# Fitting a nanobody to a charged face of ribosomal protein eL33

This site on large ribosomal subunit protein eL33 poses a problem of mixed chemistry. Its strands interleave glutamates and lysines with a few hydrophobic residues, so a binder has to cover nonpolar surface while accommodating charges of both signs.

Target sequence: MKGKILSYRRGRRKQNVNQMLIEVENVTSKEDAEKLVGKKLVWETPGGREIKGELIAVHGGKGVLRAKFERNLPGQSITTFVEIEG

Starting nanobody (VHH): QVQLQESGGGLVQAGGSLRLSCAASGHTSSIRRVGWFRQAPGKEREFVGAIYLRIGFTSYADSVKDRFTISRDNAKNTVYLEMNNLKPEDTAVYYCAAIVRPGPLSYYPEYYNYWGQGTQVTVSS

This is the structural model for those sequences.
């Protein structure tokens, strides 16, 4: 399934640059988003490097989740897509 | 310079299982992902699932999730599609395909650079 990177997760003092907010295609409720917690995802750099992550928590009530990636994502990842395991 | 060949198709009763193979030859080190697609008569080619060869990440279409499993044997340059609990609506020609360039998503057929010739799967009721 497809997700869109919306933004960095904002911390109290600094952004968590390896944590991102993800809007998941066809997920619009908190209940449906909760079913996705634990799923793996991947973001691919323009140069072809695959960066793995995991959906770790629901964010808000509209089908947005927080993902933690194995390394920092660049700002250019924002508005691009990720592939989420089915 | 990549060649793909599917095998393992055939006739199976509903509820049965099949395992398809996708054997790669040629410049196989360039392959980043292998995807499985299927096409029923009179329908458009549809995404079934894909595997990222380096990291083992898999993704599936909703219609086959929990019934189909993709795996790989990198030493044999082969990707498998294990299909369980088959239904008549799974009847189609199954294609494997390879992506050799960086790309964002696996389910767009236009992103795949090389295609196999296909293997028929027929599920009788």
């Amino acid at each position: 399934m497809k997700g869109k990177i919306l933004s960095y997760r904002r911390g109290r003092r600094k952004q968590n640059v390896n944590q991102m907010l993800i809007e998941v295609e066809n997920v619009t409720s908190k209940e449906d988003a909760e079913k996705l917690v634990g799923k793996k995802l991947v973001w691919e750099t323009p140069g072809g490097r695959e960066i793995k992550g995991e959906l770790i928590a629901v964010h808000g009530g509209k089908g947005v989740l927080r993902a933690k990636f194995e390394r920092n994502l660049p700002g250019q990842s924002i508005t691009t897509f990720v592939e989420i395991e089915g | 310079q990549v060649q793909l060949q599917e095998s393992g198709g055939g006739l199976v009763q509903a509820g049965g299982s099949l395992r398809l193979s996708c054997a790669a030859s040629g410049h196989t080190s360039s392959i980043r992902r292998v995807g499985w697609f299927r096409q029923a008569p009179g329908k458009e080619r549809e995404f079934v699932g894909a595997i990222y060869l380096r990291i083992g990440f898999t993704s599936y279409a909703d219609s086959v999730k929990d019934r189909f499993t993709i795996s790989r044997d990198n030493a044999k340059n082969t990707v498998y599609l294990e299909m369980n609990n088959l239904k008549p609506e799974d009847t189609a020609v199954y294609y494997c395909a390879a992506i050799v360039r960086p790309g964002p998503l696996s389910y767009y057929p236009e992103y795949y650079n090389y295609w196999g010739q296909g293997t028929q799967v027929t599920v009788s009721s």

Numbering is sequential along each chain, with no antibody scheme applied. All structures and binding outcomes here are computational predictions, not measurements.

At the outset, the binder's CDR1 arginines pair with target Glu44 and Glu50, CDR2 lies across target Val42, and CDR3 reaches target Lys2 and Glu83. Each step makes one or two swaps in the parent sequence, meaning the best design so far.

## Step 1: I55Y+P104R

Ile55 in CDR2 rests against target Glu50 and Lys52, while Pro104 in CDR3 only grazes target Glu44 and Glu83. Relative to the parent sequence, I55Y+P104R is predicted to be detrimental to binding.

Tyr55 adds target Val42 to its contacts, and Arg104 only brushes target Glu44. The binder's Phe57 loses target Glu83, so the new ring may unsettle CDR2, but neither swap can be singled out.

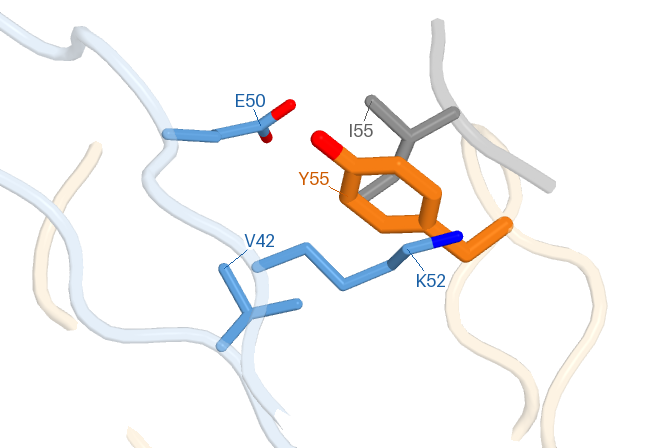
I55Y beside target Val42, Glu50 and Lys52, with the old side chain gray, the new one orange and target residues blue. Each close-up shows one of several predicted models, with close polar atoms joined by dashes; the text counts only contacts that most of the models share.

## Step 2: G103A+S106Y

In CDR3, the Gly103 backbone hydrogen-bonds to target Glu44, and Ser106 bonds to target Glu83 through both backbone and side chain. The G103A+S106Y variant's predicted affinity is far lower than that of the parent sequence.

No reliable pose emerges. Alanine may restrict a turn that needs glycine, or tyrosine may be too large for the serine's place.

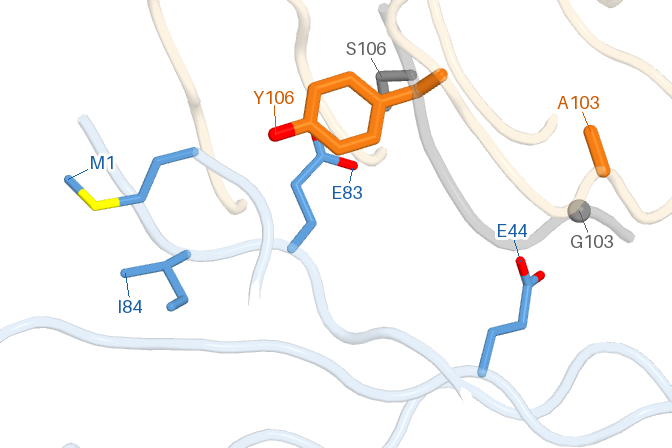
G103A+S106Y laid onto the earlier design's pose, near target Met1, Glu44, Glu83 and Ile84.

## Step 3: S106Y+Y107F

The swap at Ser106, a partner of target Glu83, now comes with one at Tyr107, which leans on target Lys2. On the prediction, I'd call S106Y+Y107F a heavy loser for binding.

Again the binder has no convincing placement. Tyr106 is common to both failures, making its bulk the natural suspect, though it is never tested alone.

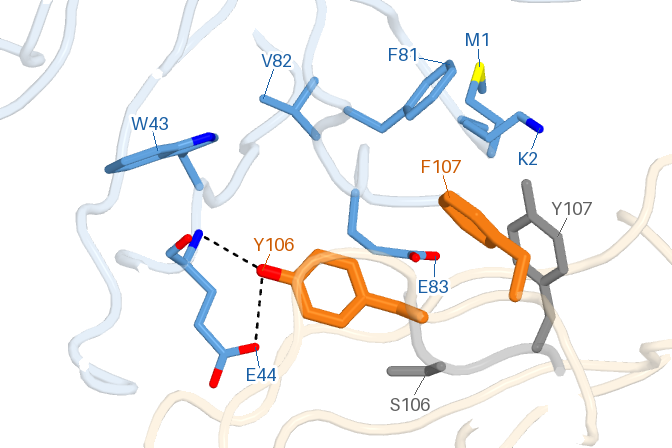
S106Y+Y107F with target Met1, Lys2, Glu44 and Glu83.

## Step 4: F57R

Phe57 in CDR2 covers target Lys40, Leu41 and Val42 along with Glu83, Ile84 and Glu85. With F57R in place, the binder is expected to underperform the parent sequence by a wide margin.

The complex cannot be modelled with confidence. Despite the nearby glutamates, this spot probably calls for nonpolar packing, and arginine would also bring positive charge toward target Lys40.

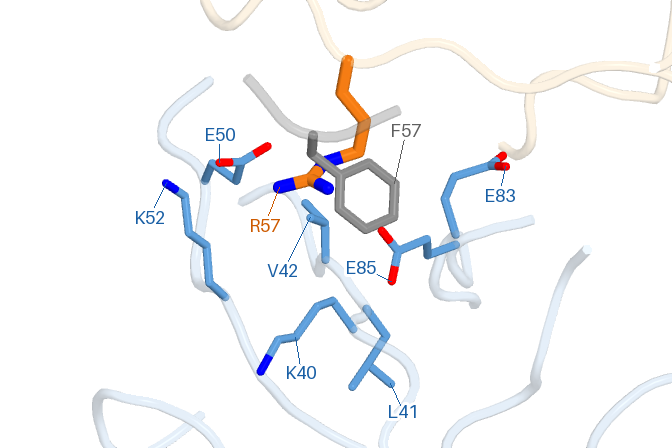
F57R among target Lys40, Leu41, Val42, Glu83 and Glu85.

## Step 5: F57I+S59T

Phe57, on that same patch, changes together with Ser59, which touches and hydrogen-bonds to target Glu83. The F57I+S59T complex is predicted to hold together more tightly, and this variant becomes the parent sequence.

Ile57 keeps target Lys40, Leu41, Val42 and Glu85. Thr59 still touches target Glu83 but bonds to the backbone of target Met1. The binder's Ile55 now meets target Val42, and its Thr58 gains a backbone-to-backbone hydrogen bond with target Gly86. The two β-branched residues plausibly seat CDR2 better, though they share the credit.

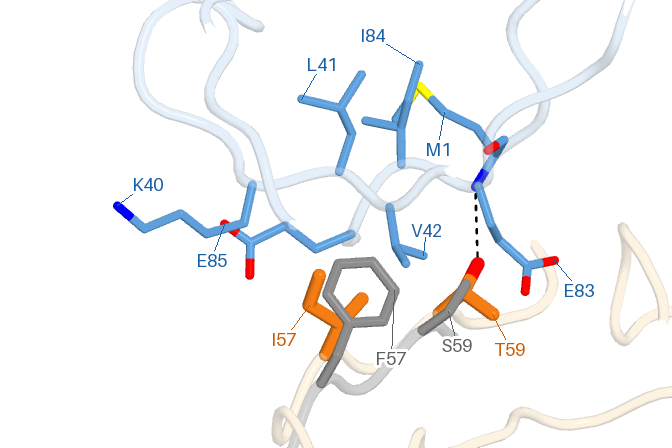
F57I+S59T against target Met1, Lys40, Val42, Glu83 and Glu85.

## Step 6: I55E+L105Y

Ile55 sits on target Val42, and Leu105 in CDR3 lies against target Lys2. Relative to the parent sequence, I55E+L105Y is computed to be severely detrimental to binding.

There is no trustworthy pose to inspect. Either the acid on a nonpolar contact or the larger ring in CDR3 could be responsible.

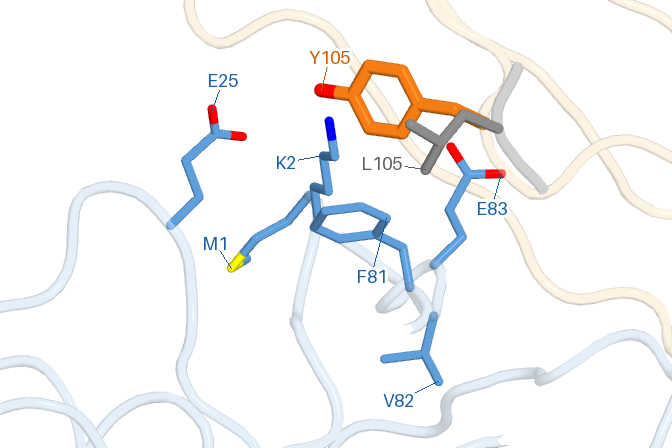
L105Y near target Met1, Lys2, Phe81 and Glu83.

## Step 7: I57N

Ile57 spans target Lys40, Leu41, Val42 and Glu85. The I57N variant's modelled affinity falls far below that of the parent sequence.

Asn57 retains only target Val42. The binder also loses the hydrogen bonds from Thr58 to target Gly86 and from Tyr107 to target Glu83. Asparagine is close to isoleucine in size, so polarity is the likely problem, consistent with the arginine result.

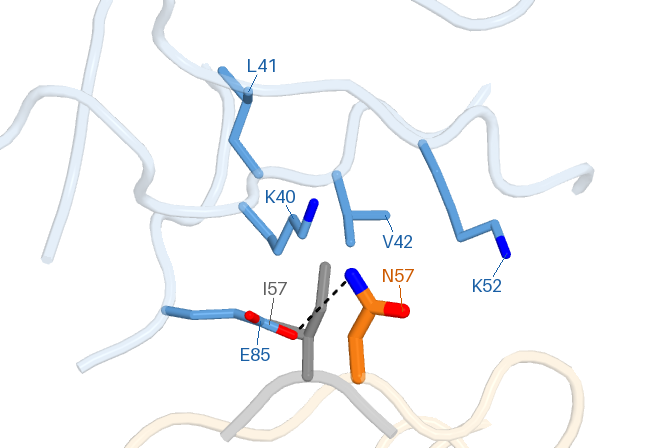
I57N beside target Lys40, Leu41, Val42 and Glu85.

## Step 8: Y111E

Tyr111 in CDR3 makes no persistent contact with the target. I'd call Y111E neutral for predicted binding, and the parent sequence stands.

Glu111 also stays clear of the target. The binder's Tyr52 loses a hydrogen bond to target Glu83, and its Tyr60 and Lys65 leave target Gly86, apparently at little net cost.

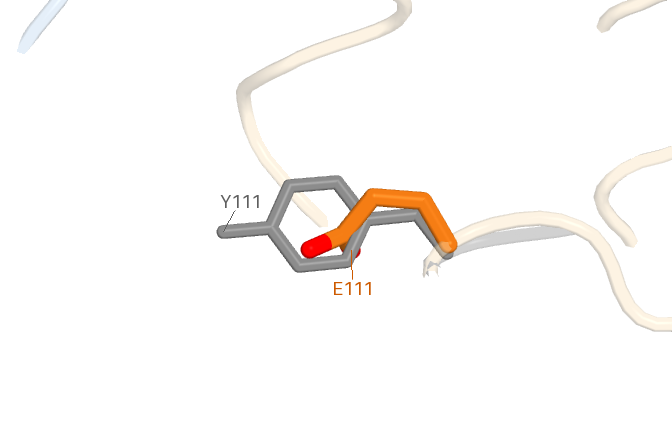
Y111E, with no target residue close enough to be drawn.

## Step 9: I55E

This time Ile55, resting on target Val42, changes alone. With I55E in place, the binder is predicted to underperform the parent sequence badly.

No dependable pose results. Glutamate probably suits the valine poorly and repels nearby target Glu50. This swap is enough to account for step 6, which leaves L105Y unjudged.

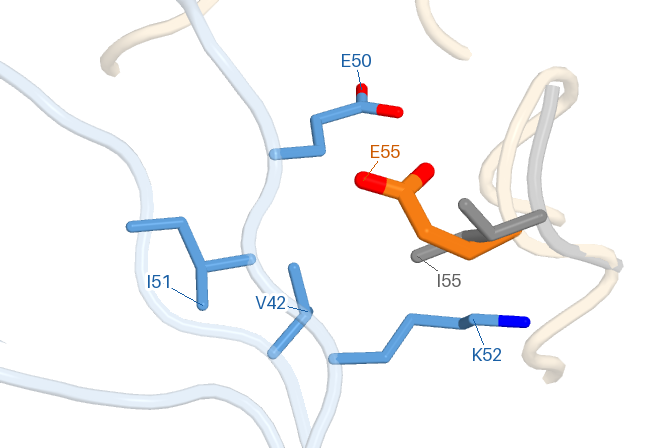
I55E laid onto the earlier design's pose, near target Val42, Glu50 and Lys52.

## Step 10: P104R+L105D

Pro104 skims target Glu44 and Glu83, while Leu105 lies along target Lys2. The P104R+L105D complex is expected to be tighter than that of the parent sequence, and both swaps carry forward.

Asp105 forms a salt bridge with target Lys2, whereas Arg104 hardly reaches target Glu44. At target Glu83, the binder gains a hydrogen bond from Thr59 and loses those from Tyr52 and the Ser106 backbone. The new charge pair is the likelier benefit, but the swaps arrive together.

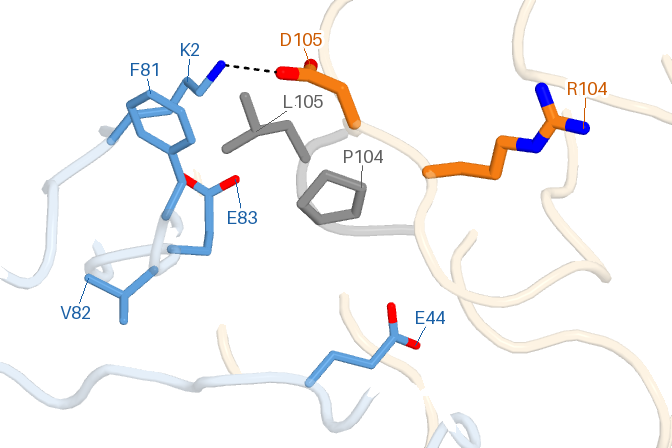
P104R+L105D with target Lys2, Glu44, Phe81 and Glu83.

## Step 11: D105G

Asp105 holds the salt bridge to target Lys2. Relative to the parent sequence, D105G is predicted to be strongly detrimental to binding.

Gly105 only grazes target Glu83. The bridge disappears, and the binder's Thr59 and Tyr107 lose their hydrogen bonds to Glu83, although Tyr52 and Ser106 regain theirs. Aspartate clearly contributes here, perhaps through its charge and by keeping the loop less floppy than glycine does.

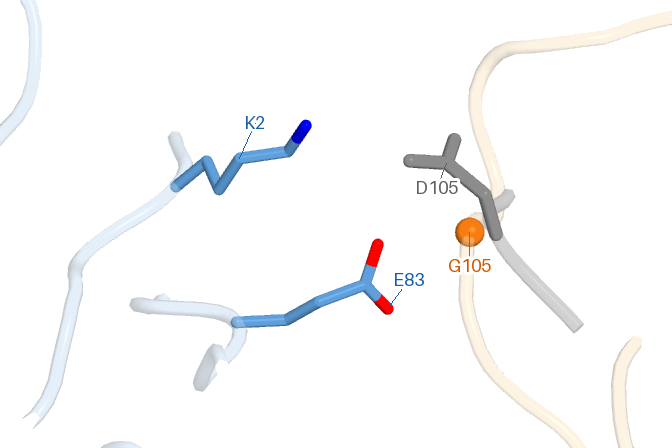
D105G near target Lys2 and Glu83.

## Step 12: I57F+T59S

These swaps restore the starting residues. Ile57 currently touches target Lys40, Leu41, Val42, Lys52 and Glu85, and Thr59 bonds to target Met1 and Glu83. The I57F+T59S variant's computed affinity is much lower than that of the parent sequence.

Phe57 recovers its broad footprint, and Ser59 bonds to the backbone of target Ile84. However, the binder's Thr58 loses its bond to target Gly86, and Tyr107 its bond to target Glu83. How CDR2 sits seems to matter more than how much the ring covers.

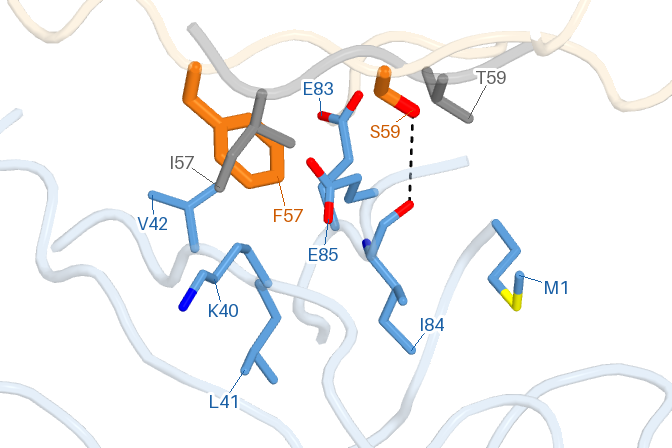
I57F+T59S among target Met1, Lys40, Val42, Glu83 and Ile84.

## Step 13: Y52F

Tyr52 in CDR2 lies against target Val42 and Glu83. Going by the prediction, I'd call Y52F a loser for binding.

Phe52 keeps both contacts, so they don't explain the drop. The tyrosine bonds to target Glu83 in several related designs, though not in this parent sequence, so its hydroxyl may offer intermittent help.

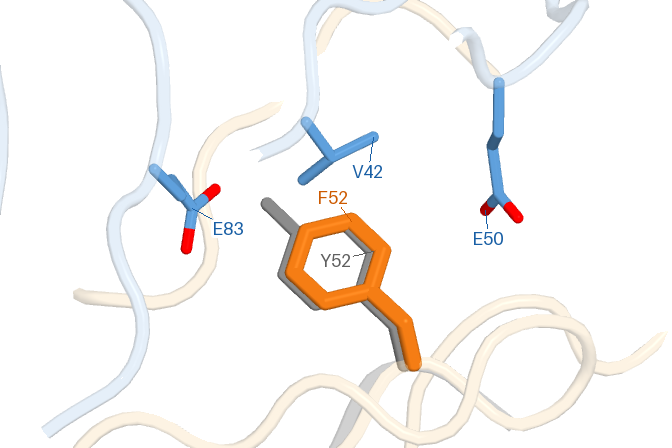
Y52F beside target Val42, Glu50 and Glu83.

## Step 14: D105K+Y107F

Asp105 pairs with target Lys2. Tyr107 touches target Lys2 and Glu83 and hydrogen-bonds to Glu83 and the target's Met1 backbone. With D105K+Y107F in place, the binder is modelled to underperform the parent sequence.

Lys105 lies on target Phe81, with no salt bridge, and Phe107 keeps the packing without the hydrogen bonds. Either loss could matter. The drop is milder than with Gly105, so charge is probably not the whole story; a new bridge from the binder's Arg33 to target Glu83 may compensate.

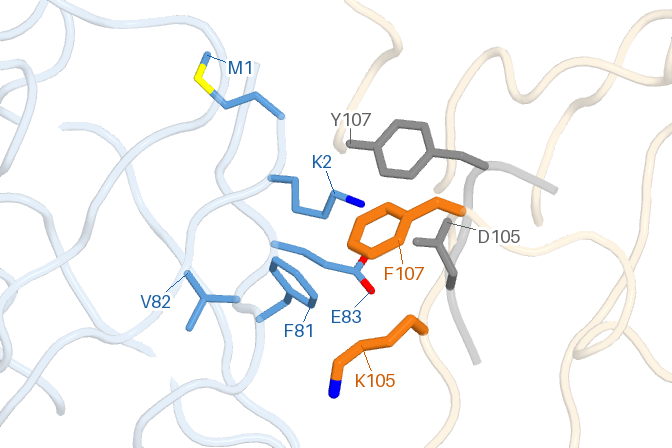
D105K+Y107F with target Met1, Lys2, Phe81 and Glu83.

## Step 15: Y52M+I55M

Tyr52 and Ile55 both touch target Val42, and Tyr52 also meets target Glu83. The Y52M+I55M complex is predicted to be far weaker than that of the parent sequence.

Met52 keeps both neighbours, but Met55 shifts from the valine to target Glu50 and Lys52. The binder's Thr59 and Tyr107 lose their bonds to target Glu83. Two flexible chains may brace this surface less well than a ring and a branched residue.

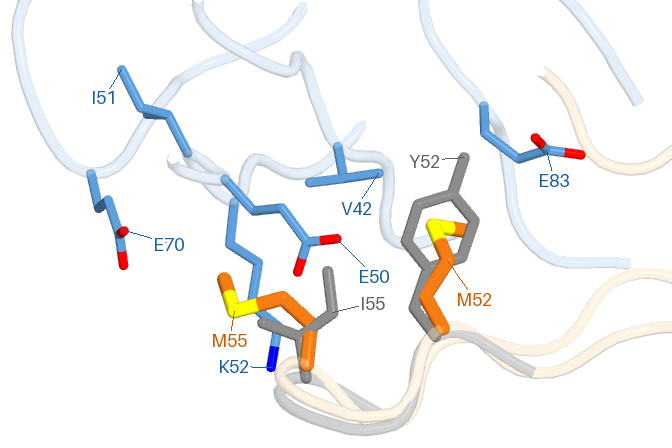
Y52M+I55M near target Val42, Glu50, Lys52 and Glu83.

## Step 16: Y111E

Tyr111 still has no lasting target contact, but the parent sequence now carries Arg104 and Asp105. In this background, Y111E is predicted to be beneficial for binding, and it is kept.

Glu111 makes no steady contact either, so the interface doesn't explain the gain. Since the swap was neutral earlier, an indirect effect on the altered CDR3 is possible.

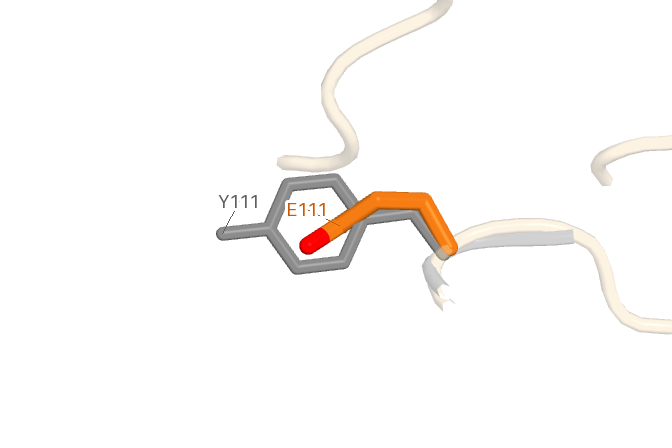
Y111E, with no target residue within drawing range.

## What this target wants from a binder

The best design carries F57I+S59T+P104R+L105D+Y111E. It has a confidently modelled interface and is predicted to bind far better than the starting nanobody.

Final sequence: QVQLQESGGGLVQAGGSLRLSCAASGHTSSIRRVGWFRQAPGKEREFVGAIYLRIGITTYADSVKDRFTISRDNAKNTVYLEMNNLKPEDTAVYYCAAIVRPGRDSYYPEEYNYWGQGTQVTVSS

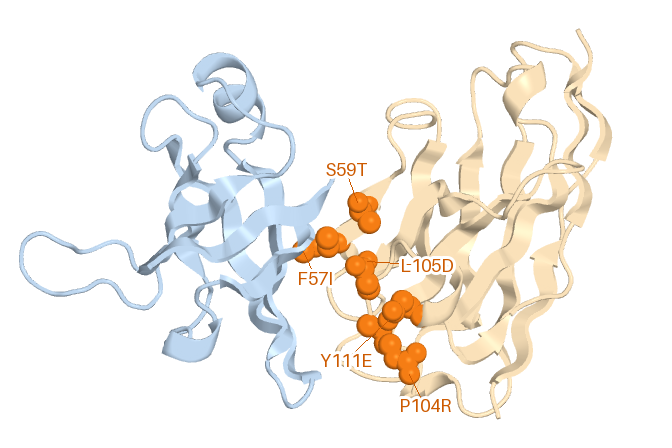
The whole final complex, with the target pale blue, the binder pale orange and side chains that differ from the start as orange spheres.

The predictions favor nonpolar cover over target Val42, supplied by the binder's Tyr52, Ile55 and Ile57. Ile57 does best paired with Thr59, an arrangement in which Thr58, and finally Tyr60, form backbone hydrogen bonds with target Gly86.

Around that patch, they favor matched polar groups: Asp105 against target Lys2, and Thr59 and Tyr107 bonding to target Met1 and Glu83. The binder's Arg32 and Arg33 pair with target Glu44, and Arg54 with target Glu50, though these arginines are never varied. Gly103 also bonds to target Glu44. Arg104 is never isolated, and the benefit of Glu111 depends on its background.

On the binder, the predictions argue against acid at 55, arginine or asparagine at 57, glycine at 105 and removing the Tyr52 hydroxyl. On evidence from paired swaps only, they also disfavor tyrosine at 106 and methionines at 52 and 55.